The target is a rhodanese domain-containing protein from Agaricomycetes.

Target sequence: MSPQPLFRYITSKELAELIKSGKEPRKDYVVIDVRDEDFAGGNIVNCLPSPSKTFEDTLDSLLKDTKDVPKVIFHCALSQQRGPWAALRYARRRKADAEVTTGTDAAKAEPQEGKQEIFVLEGGFTKFQQDFKDDPQLVEKWDKEIWEEETWEEEEQDRDEEVWALDD

Starting minibinder: QFFFFFFYMTADEIKEFFKKEFKKRGIKTKKEALDFYFQFSRKVGDNIFENFDEGDKKIPDHFDKFEELYKEIKKKFR

Backbone model:
């Protein structure tokens, strides 16, 4: 029997559609931004900042504050390690809390445990701002100075010098 | 699995590993390097999380090493 994934990926476009769908932020969904000092330069509107380096210290409060939110979306800058880690940590704590309360008795009385869908935003905020930096319904406090070098680097590359991995 | 050893590697050791893998696999463009980075870093993270106390406060410190690697690839790779 295959283990069920603890989270799924959601694309920038899918998240944008959710935000614009008339759903209520922090009630119908919550975007949890786990960036640290790289939070500067803009963020997804109505996100809940939960910096990765203090995530474990605030996790109990986060679980309590978001227990009734059906869609929880984690992200960092790239969603490669910090975002997936936070999502897994959250999901396993949610599952463990449900198992404790539903051990022998609690299942009869407990509502809604395990009904949350947990997501990681594919590409993180880096991709999301590339797609939506000009839309104030989706991205706020966007700072061109922080992203200018990233945008320039993502333009089509010339036929340049050799691969870094081949030399120093 | 092998991936969890990356938790104990320094940032420089991780960079050297990726340089060797890029050469071994014939990776020559920034896009190829980033594609490999994204897939590999995700697996490393998953393996660290599976094999360590998931509440260990040192796990976020490991993420800095891969963030440094990402910046190196973006800056120095063709």
């Amino acid at each position: 029997m295959s283990p069920q994934p603890l989270f799924r990926y959601i694309t920038s476009k899918e998240l944008a559609e959710l935000i614009k769908s008339g759903k209520e932020p922090r009630k119908d969904y919550v975007v949890i931004d786990v960036r640290d000092e790289d939070f500067a330069g803009g963020n997804i509107v109505n996100c809940l900042p939960s910096p990765s380096k203090t995530f474990e210290d605030t996790l109990d409060s986060l679980l309590k504050d978001t227990k009734d939110v059906p869609k929880v979306i984690f992200h960092c800058a790239l969603s490669q390690q910090r975002g997936p880690w936070a999502a897994l940590r959250y999901a396993r704590r949610r599952k463990a809390d449900a198992e404790v309360t539903t051990g022998t008795d609690a299942a009869k009385a407990e509502p809604q445990e395990g009904k949350q869908e947990i997501f990681v935003l594919e590409g993180g905020f880096t991709k999301f701002q590339q797609d939506f930096k000009d839309d104030p319904q989706l991205v706020e406090k966007w700072d061109k100075e922080i992203w200018e070098e990233e945008t320039w680097e993502e333009e089509e590359q010339d036929r340049d010098e050799e691969v870094w991995a081949l030399d120093d | 699995q092998f991936f969890f050893f990356f938790f104990y590697m320094t940032a420089d050791e991780i960079k050297e590993f990726f340089k060797k893998e890029f050469k071994k696999r014939g990776i020559k463009t920034k896009k190829e390097a980033l594609d490999f980075y994204f897939q590999f870093s995700r697996k490393v993270g998953d393996n660290i999380f599976e094999n360590f106390d998931e509440g260990d406060k040192k796990i976020p410190d490991h993420f800095d090493k891969f963030e440094e690697l990402y910046k190196e690839i973006k800056k120095k790779f063709r």

None of these binders was made or tested; their structures and binding effects are all predictions.

## Trial 1: F22Y and P60H

The binder's Phe22, in helix 2, lay against the target's Trp164 and Ala165, while Pro60, in helix 4, met the target's Ser52, Lys53 and Trp85. With F22Y and P60H, predicted affinity increased, and both edits were kept.

Tyr22 still touched Trp164. His60 held on to Lys53 and Trp85 and added a hydrogen bond to the target's Glu56. Proline cannot donate such a bond, so this may explain the gain, though neither edit was tried alone.

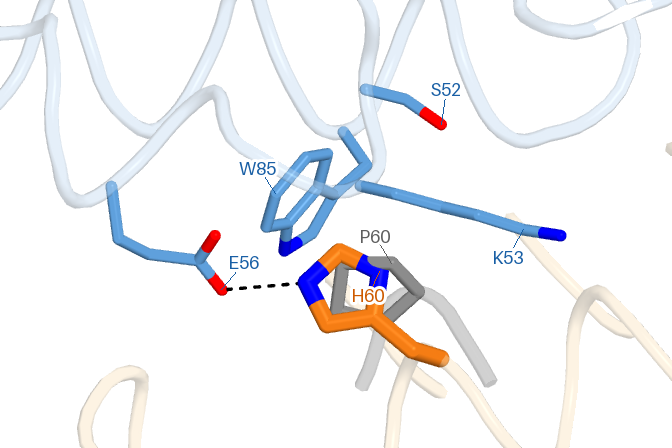
P60H beside the target's Ser52, Lys53, Glu56 and Trp85, with the old side chain gray, the new one orange and target residues blue. The close-ups each come from a single predicted structure, whose polar contacts are dashed; the text follows the consensus of the predictions, so the two can differ.

## Trial 2: K30E and K31G

These edits replaced two helix 3 lysines that had no steady hold on the target. The variant's computed affinity probably sank below that of the best design so far.

Neither replacement found a partner, the binder shifted, and its Arg42 lost a hydrogen bond to the target's Gln80. Glycine may have loosened the helix.

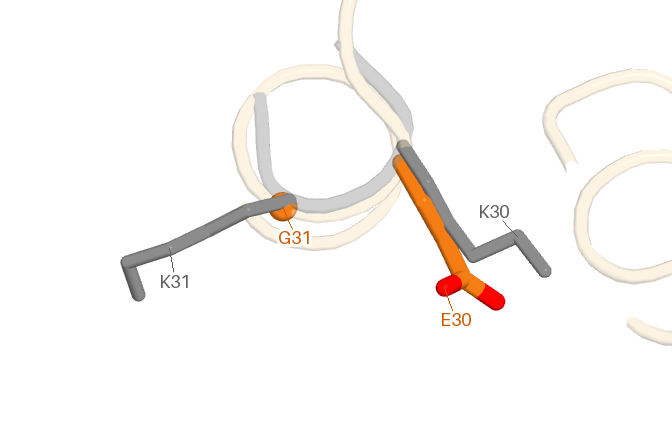
K30E and K31G, with the old binder laid onto the new pose and no target residue close enough to draw.

## Trial 3: H60M, E68K and K76Y

His60 was bonded to the target's Glu56, Glu68 in helix 4 had no lasting partner, and the loop residue Lys76 rested on the target's Trp164. The three edits made for a worse predicted binder.

Met60 touched the target's Ser52 and Trp85 but gave up the Glu56 bond, and Arg42 again lost its bond to the target's Gln80. These losses may have outweighed Tyr76's added contact with the target's Ala165 and new salt bridges from helix 2.

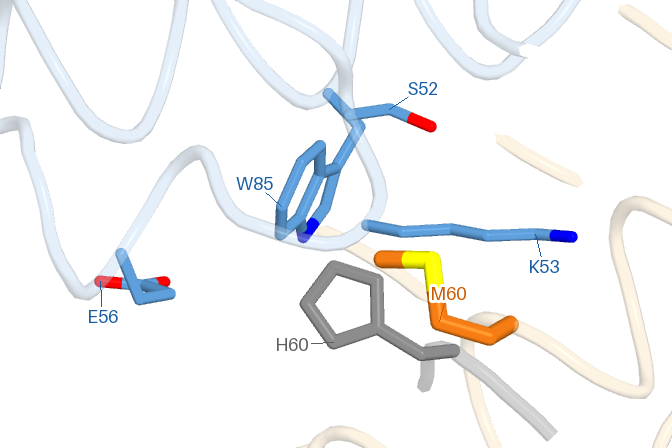
H60M among the target's Ser52, Lys53, Glu56 and Trp85.

## Trial 4: T29V, F52Y and F77N

Three binder loop residues, Thr29, Phe52 and Phe77, only grazed the target's Glu161, Arg92 and Ala165, respectively. Given these edits, binding was expected to be greatly diminished.

No reliable bound arrangement emerged. Such faint original contacts do not explain so large a loss.

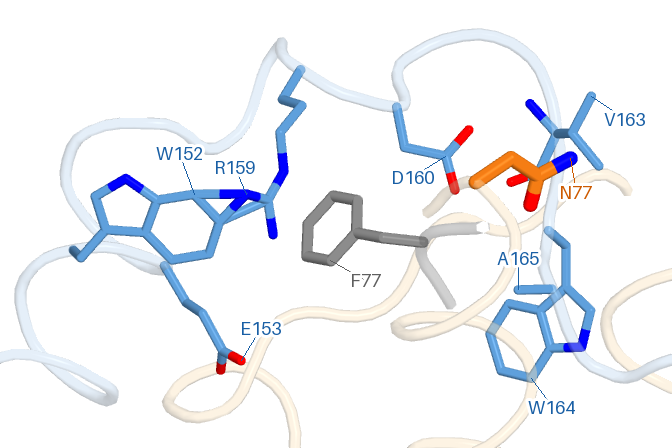
F77N laid onto the earlier pose, near the target's Trp152, Trp164 and Ala165.

## Trial 5: R42M, E54R and H60Y

Arg42, in helix 3, touched the target's Tyr9, hydrogen-bonded to Gln80 and formed a salt bridge with Glu122. The binder's loop residue Glu54 paired with the target's Arg92, and His60 with its Glu56. For predicted binding, the edits were highly detrimental.

The complex could not be modelled with confidence. Methionine cannot make arginine's polar bonds, and Arg54 would face a like charge; either could have contributed.

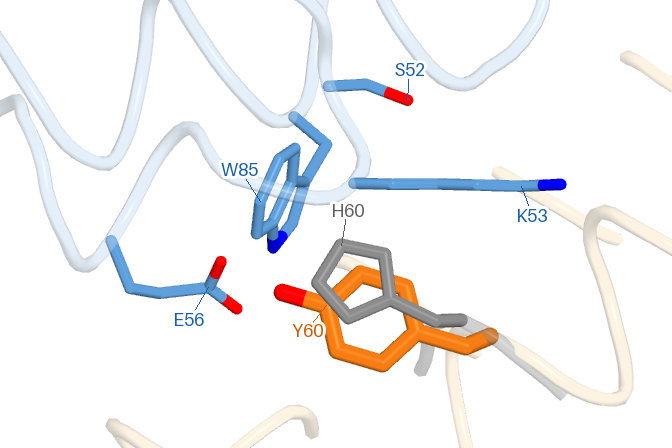
H60Y laid onto the earlier pose, with the target's Ser52, Lys53, Glu56 and Trp85.

## Trial 6: K19Q, F63L and D64T

Lys19, in helix 2, leaned on the target's Trp164. In helix 4, Phe63 nestled against the target's Gln81, Arg82 and Trp85, and Asp64 formed a salt bridge with its Lys53. Modelled binding suffered.

Gln19 and Leu63 kept the same neighbors, but Thr64 lost the salt bridge. Leucine may also have filled the site less well than a flat aromatic ring.

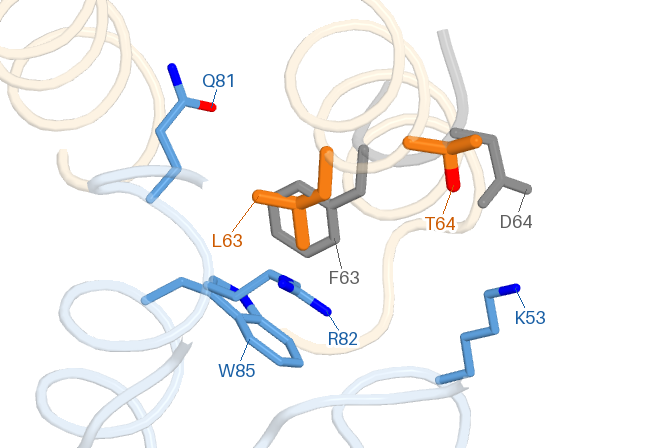
F63L and D64T with the target's Lys53, Gln81, Arg82 and Trp85.

## Trial 7: F38L, E54D and K75R

Phe38, in helix 3, sat against the target's Leu78 and Gln80, and Glu54 engaged the target's Arg89 and Arg92. The binder's loop residue Lys75 had no steady contact. Predicted affinity increased, and all three edits were carried forward.

Leu38 kept both neighbors, Asp54 preserved the Arg92 salt bridge, and Arg75 reached the target's Gln157. A better fit for leucine or the added arginine contact could account for the gain.

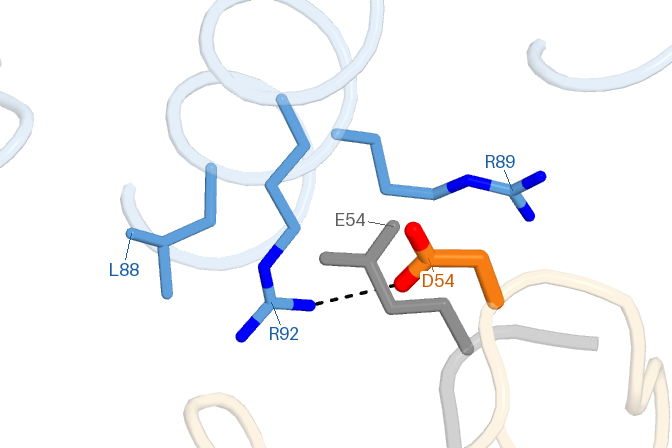
E54D beside the target's Leu88, Arg89 and Arg92.

## Trial 8: E67D and F77Q

Glu67, in helix 4, paired with the target's Arg82 but also sat near its negatively charged Asp36 and Asp38. Phe77 now lay against the target's Trp164 and Ala165. Computed affinity probably stayed level with that of the best design so far, and the edits were not kept.

Asp67 only brushed Arg82, and Gln77 made no lasting contact. The shorter acid may have shed repulsion along with attraction, and the ring at position 77 seemed dispensable.

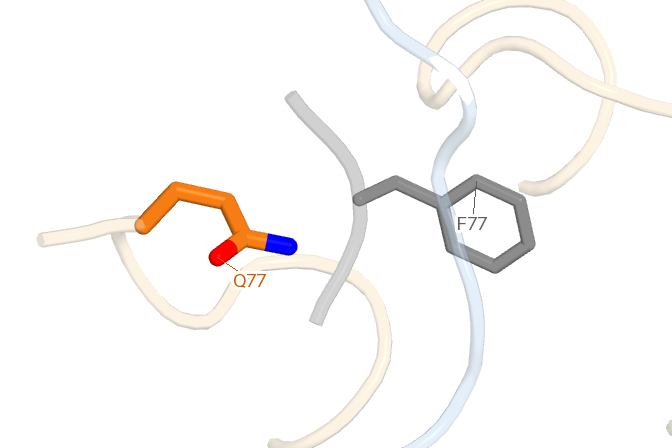
F77Q, with the old binder laid onto the new pose and no target residue within drawing range.

## Trial 9: K28Y, K30D and F63Q

The binder's loop residue Lys28 had no regular partner, Lys30 skimmed the target's Asp158, and Phe63 occupied its site on the target's Gln81, Arg82 and Trp85. The edits made for a much worse predicted binder.

Its placement became uncertain. Glutamine probably replaced the ring's nonpolar surface poorly, and Asp30 may have been repelled by the target's acidic tail.

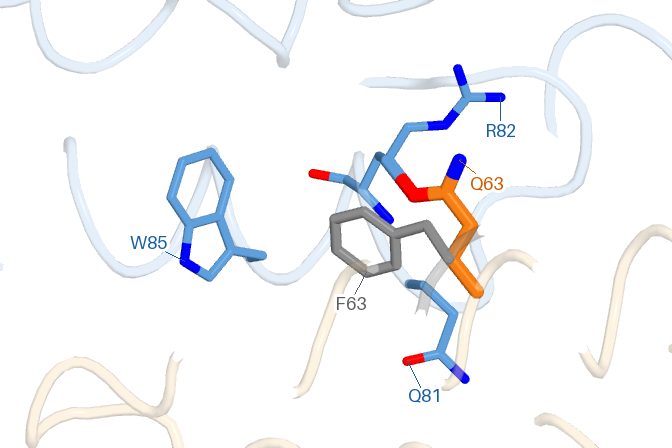
F63Q with the target's Gln81, Arg82 and Trp85.

## Trial 10: F63K and E67I

Phe63 and Glu67, a helical turn apart, both contacted the target's Arg82. Given these edits, expected binding was sharply diminished.

No dependable complex was found. The pair would put a positive charge beside Arg82 while removing its acidic partner, a likely poor match.

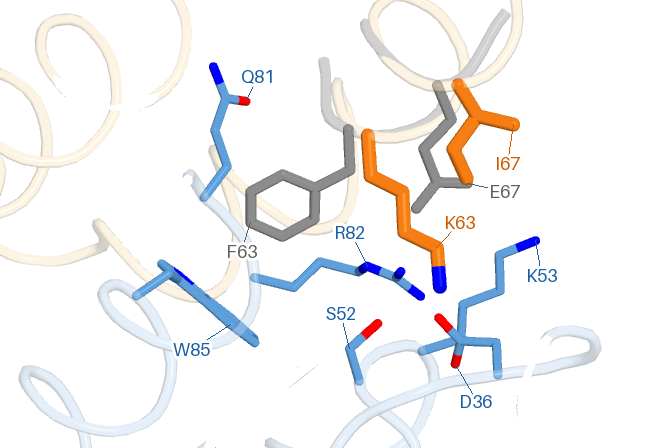
F63K and E67I laid onto the earlier pose, near the target's Asp36, Gln81, Arg82 and Trp85.

## Trial 11: K30N and F63E

Lys30 had only a glancing contact with the target's Asp158, whereas Phe63 was set against the target's Gln81, Arg82 and Trp85. For computed binding, these edits were strongly detrimental.

Again the binder had no convincing position. Glutamate could in principle pair with Arg82, but the site appeared to need nonpolar packing more than a complementary charge.

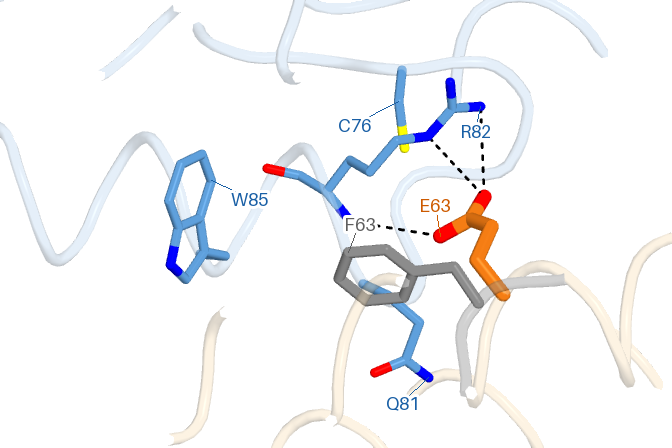
F63E near the target's Cys76, Gln81, Arg82 and Trp85.

## Trial 12: K23L, F63W and E67A

Lys23, in helix 2, formed a salt bridge with the target's Asp168, and Glu67 formed one with its Arg82, next to Phe63. Predicted binding suffered badly.

The bound structure was unreliable. Tryptophan may be too bulky at position 63, but the simultaneous removal of both charged side chains leaves that unsettled.

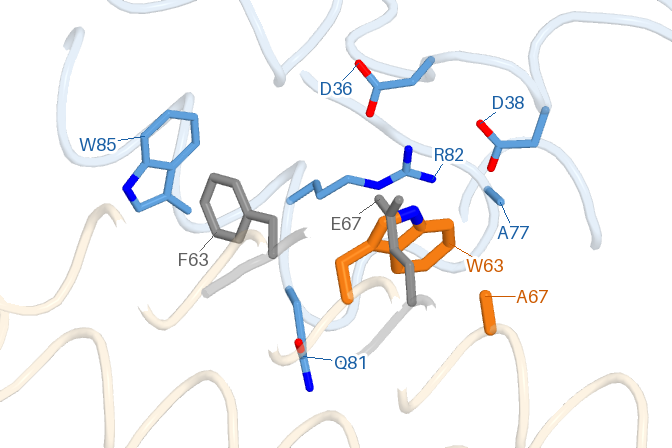
F63W and E67A with the target's Asp36, Asp38, Gln81, Arg82 and Trp85.

## Trial 13: R42Y, F52G and I73F

Arg42 engaged the target's Tyr9, Gln80 and Glu122, and Phe52 grazed its Arg92. Ile73, in helix 4, had no steady contact at this stage. The variant's predicted affinity decreased steeply.

It could not be placed confidently. Like methionine earlier, tyrosine lacks the charge to pair with Glu122, a plausible shared cause, although the other edits may also have mattered.

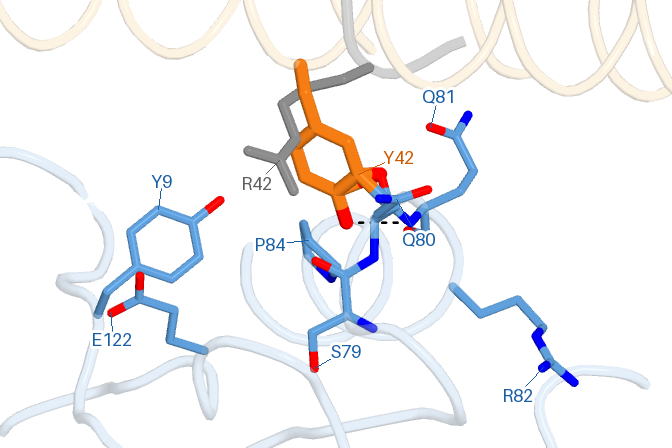
R42Y among the target's Tyr9, Gln80, Gln81 and Glu122.

## Trial 14: H60E and E67W

His60 touched the target's Lys53 and Trp85 and bonded to its Glu56, while Glu67 paired with the target's Arg82. Modelled affinity probably sank far below that of the best design so far.

The binder moved, leaving Glu60 without steady contacts and Trp67 just brushing the target's Asp38. Repulsion between Glu60 and Glu56, plus the lost salt bridge, may have unseated helix 4.

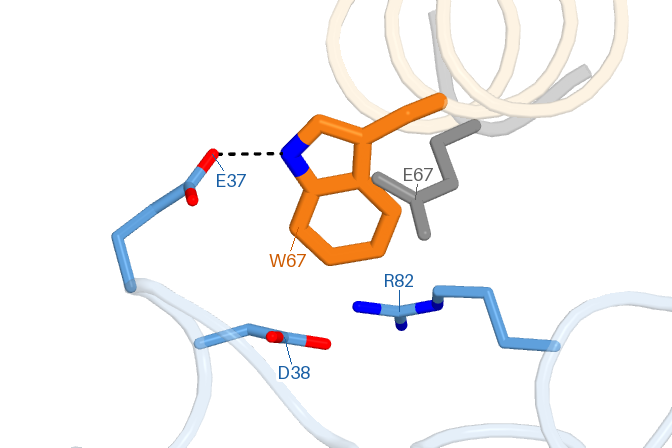
E67W near the target's Glu37, Asp38 and Arg82.

## Trial 15: L38F, N47Q and H62R

Leu38 lay against the target's Leu78 and Gln80, Asn47 in helix 3 had no lasting partner, and His62 in helix 4 hydrogen-bonded to the target's Gln81. These edits made for a far worse predicted binder.

Phe38 kept the same neighbors, but Arg62 lost Gln81, and the bonds from Arg42 to the target's Gln80 and from His60 to its Glu56 disappeared. Earlier designs had accommodated Phe38, which casts suspicion on H62R without isolating it.

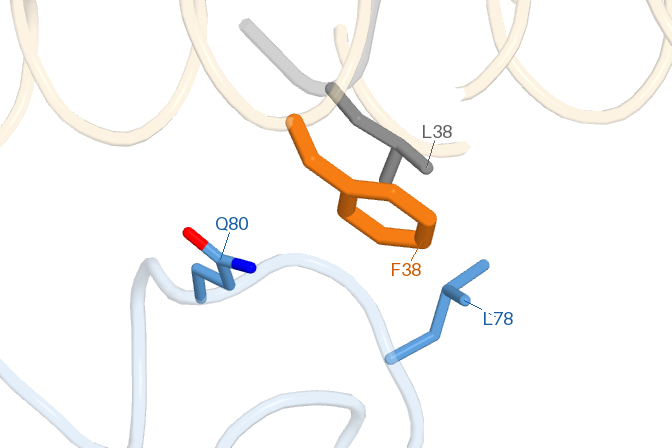
L38F beside the target's Leu78 and Gln80.

## Trial 16: K30R, F49N and E72S

Lys30 skimmed the target's Asp158. Phe49, in helix 3, rested on the target's Gln81 and Trp85, with a backbone hydrogen bond to its Arg92. Glu72, in helix 4, had no steady contact. Given these edits, binding was expected to improve, and all three were kept.

The binder shifted. Arg30 settled against the target's Trp152 and Trp164, Asn49 touched its Leu88 and retained the Arg92 bond, and Ser72 lightly met its Trp164 and Leu166. The binder's Lys15 also gained hydrogen bonds to the backbone of the target's Asp167 and Asp168. Arginine stacks well on tryptophan, so a better grip on the tail is a plausible explanation.

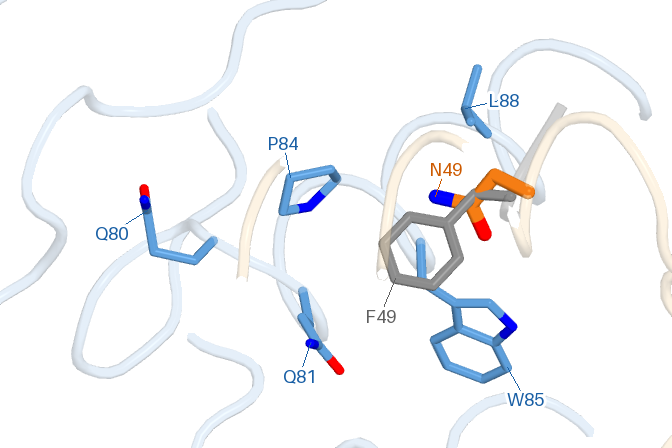
F49N with the target's Gln81, Pro84, Trp85 and Leu88.

## Trial 17: E16K, V44A and D53P

Glu16 in helix 2 and the loop residue Asp53 had no regular partners, and Val44 in helix 3 only grazed the target's Gln81. For predicted binding, the edits were detrimental.

The replacements made only faint contacts. As the binder shifted, Lys15 traded the target's Leu166, Asp167 and Asp168 for Asp160 and Val163, possibly a poorer anchorage.

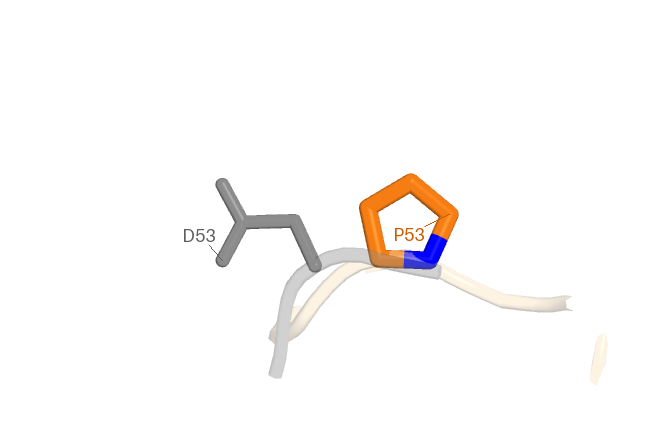
D53P, with no target residue close enough to draw.

## What this target wants

The best design came from trial 16 and carried F22Y, K30R, F38L, F49N, E54D, P60H, E72S and K75R. Its interface was modelled with confidence, and its predicted binding was far better than the starting design's.

Final minibinder: QFFFFFFYMTADEIKEFFKKEYKKRGIKTRKEALDFYLQFSRKVGDNINENFDDGDKKIHDHFDKFEELYKSIKRKFR

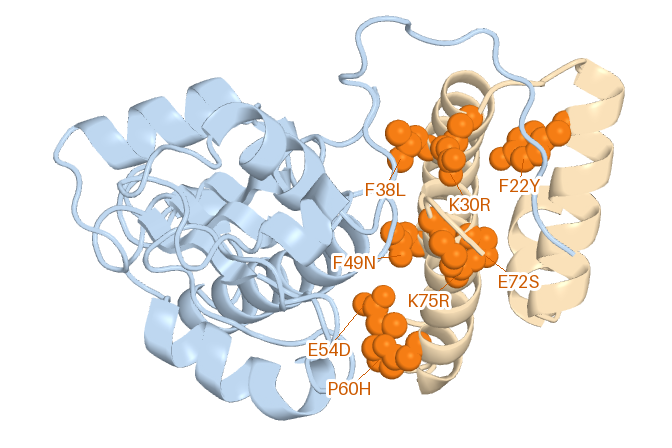
The final complex, with the target pale blue, the binder pale orange and side chains that differ from the start shown as orange spheres.

The predictions favor phenylalanine at binder position 63, against the target's Gln81, Arg82 and Trp85, with nonpolar support from the binder's Ile59 and Leu38. Around these, they favor matched polar partners: the binder's Arg42 with the target's Gln80 and Glu122, His60 with Glu56, His62 with Gln81, Asp64 with Lys53, and an acid at position 67 near Arg82. For the target's acidic, tryptophan-bearing tail, they favor long basic side chains on the binder, such as Lys15, Lys19, Arg30, Lys74 and Arg75.

They argue against polar or charged replacements for the binder's Phe63, uncharged residues at positions 42 and 67, acids at 30 and 60, and losing either interface histidine. Because every trial combined edits, the support for any single position remains an inference.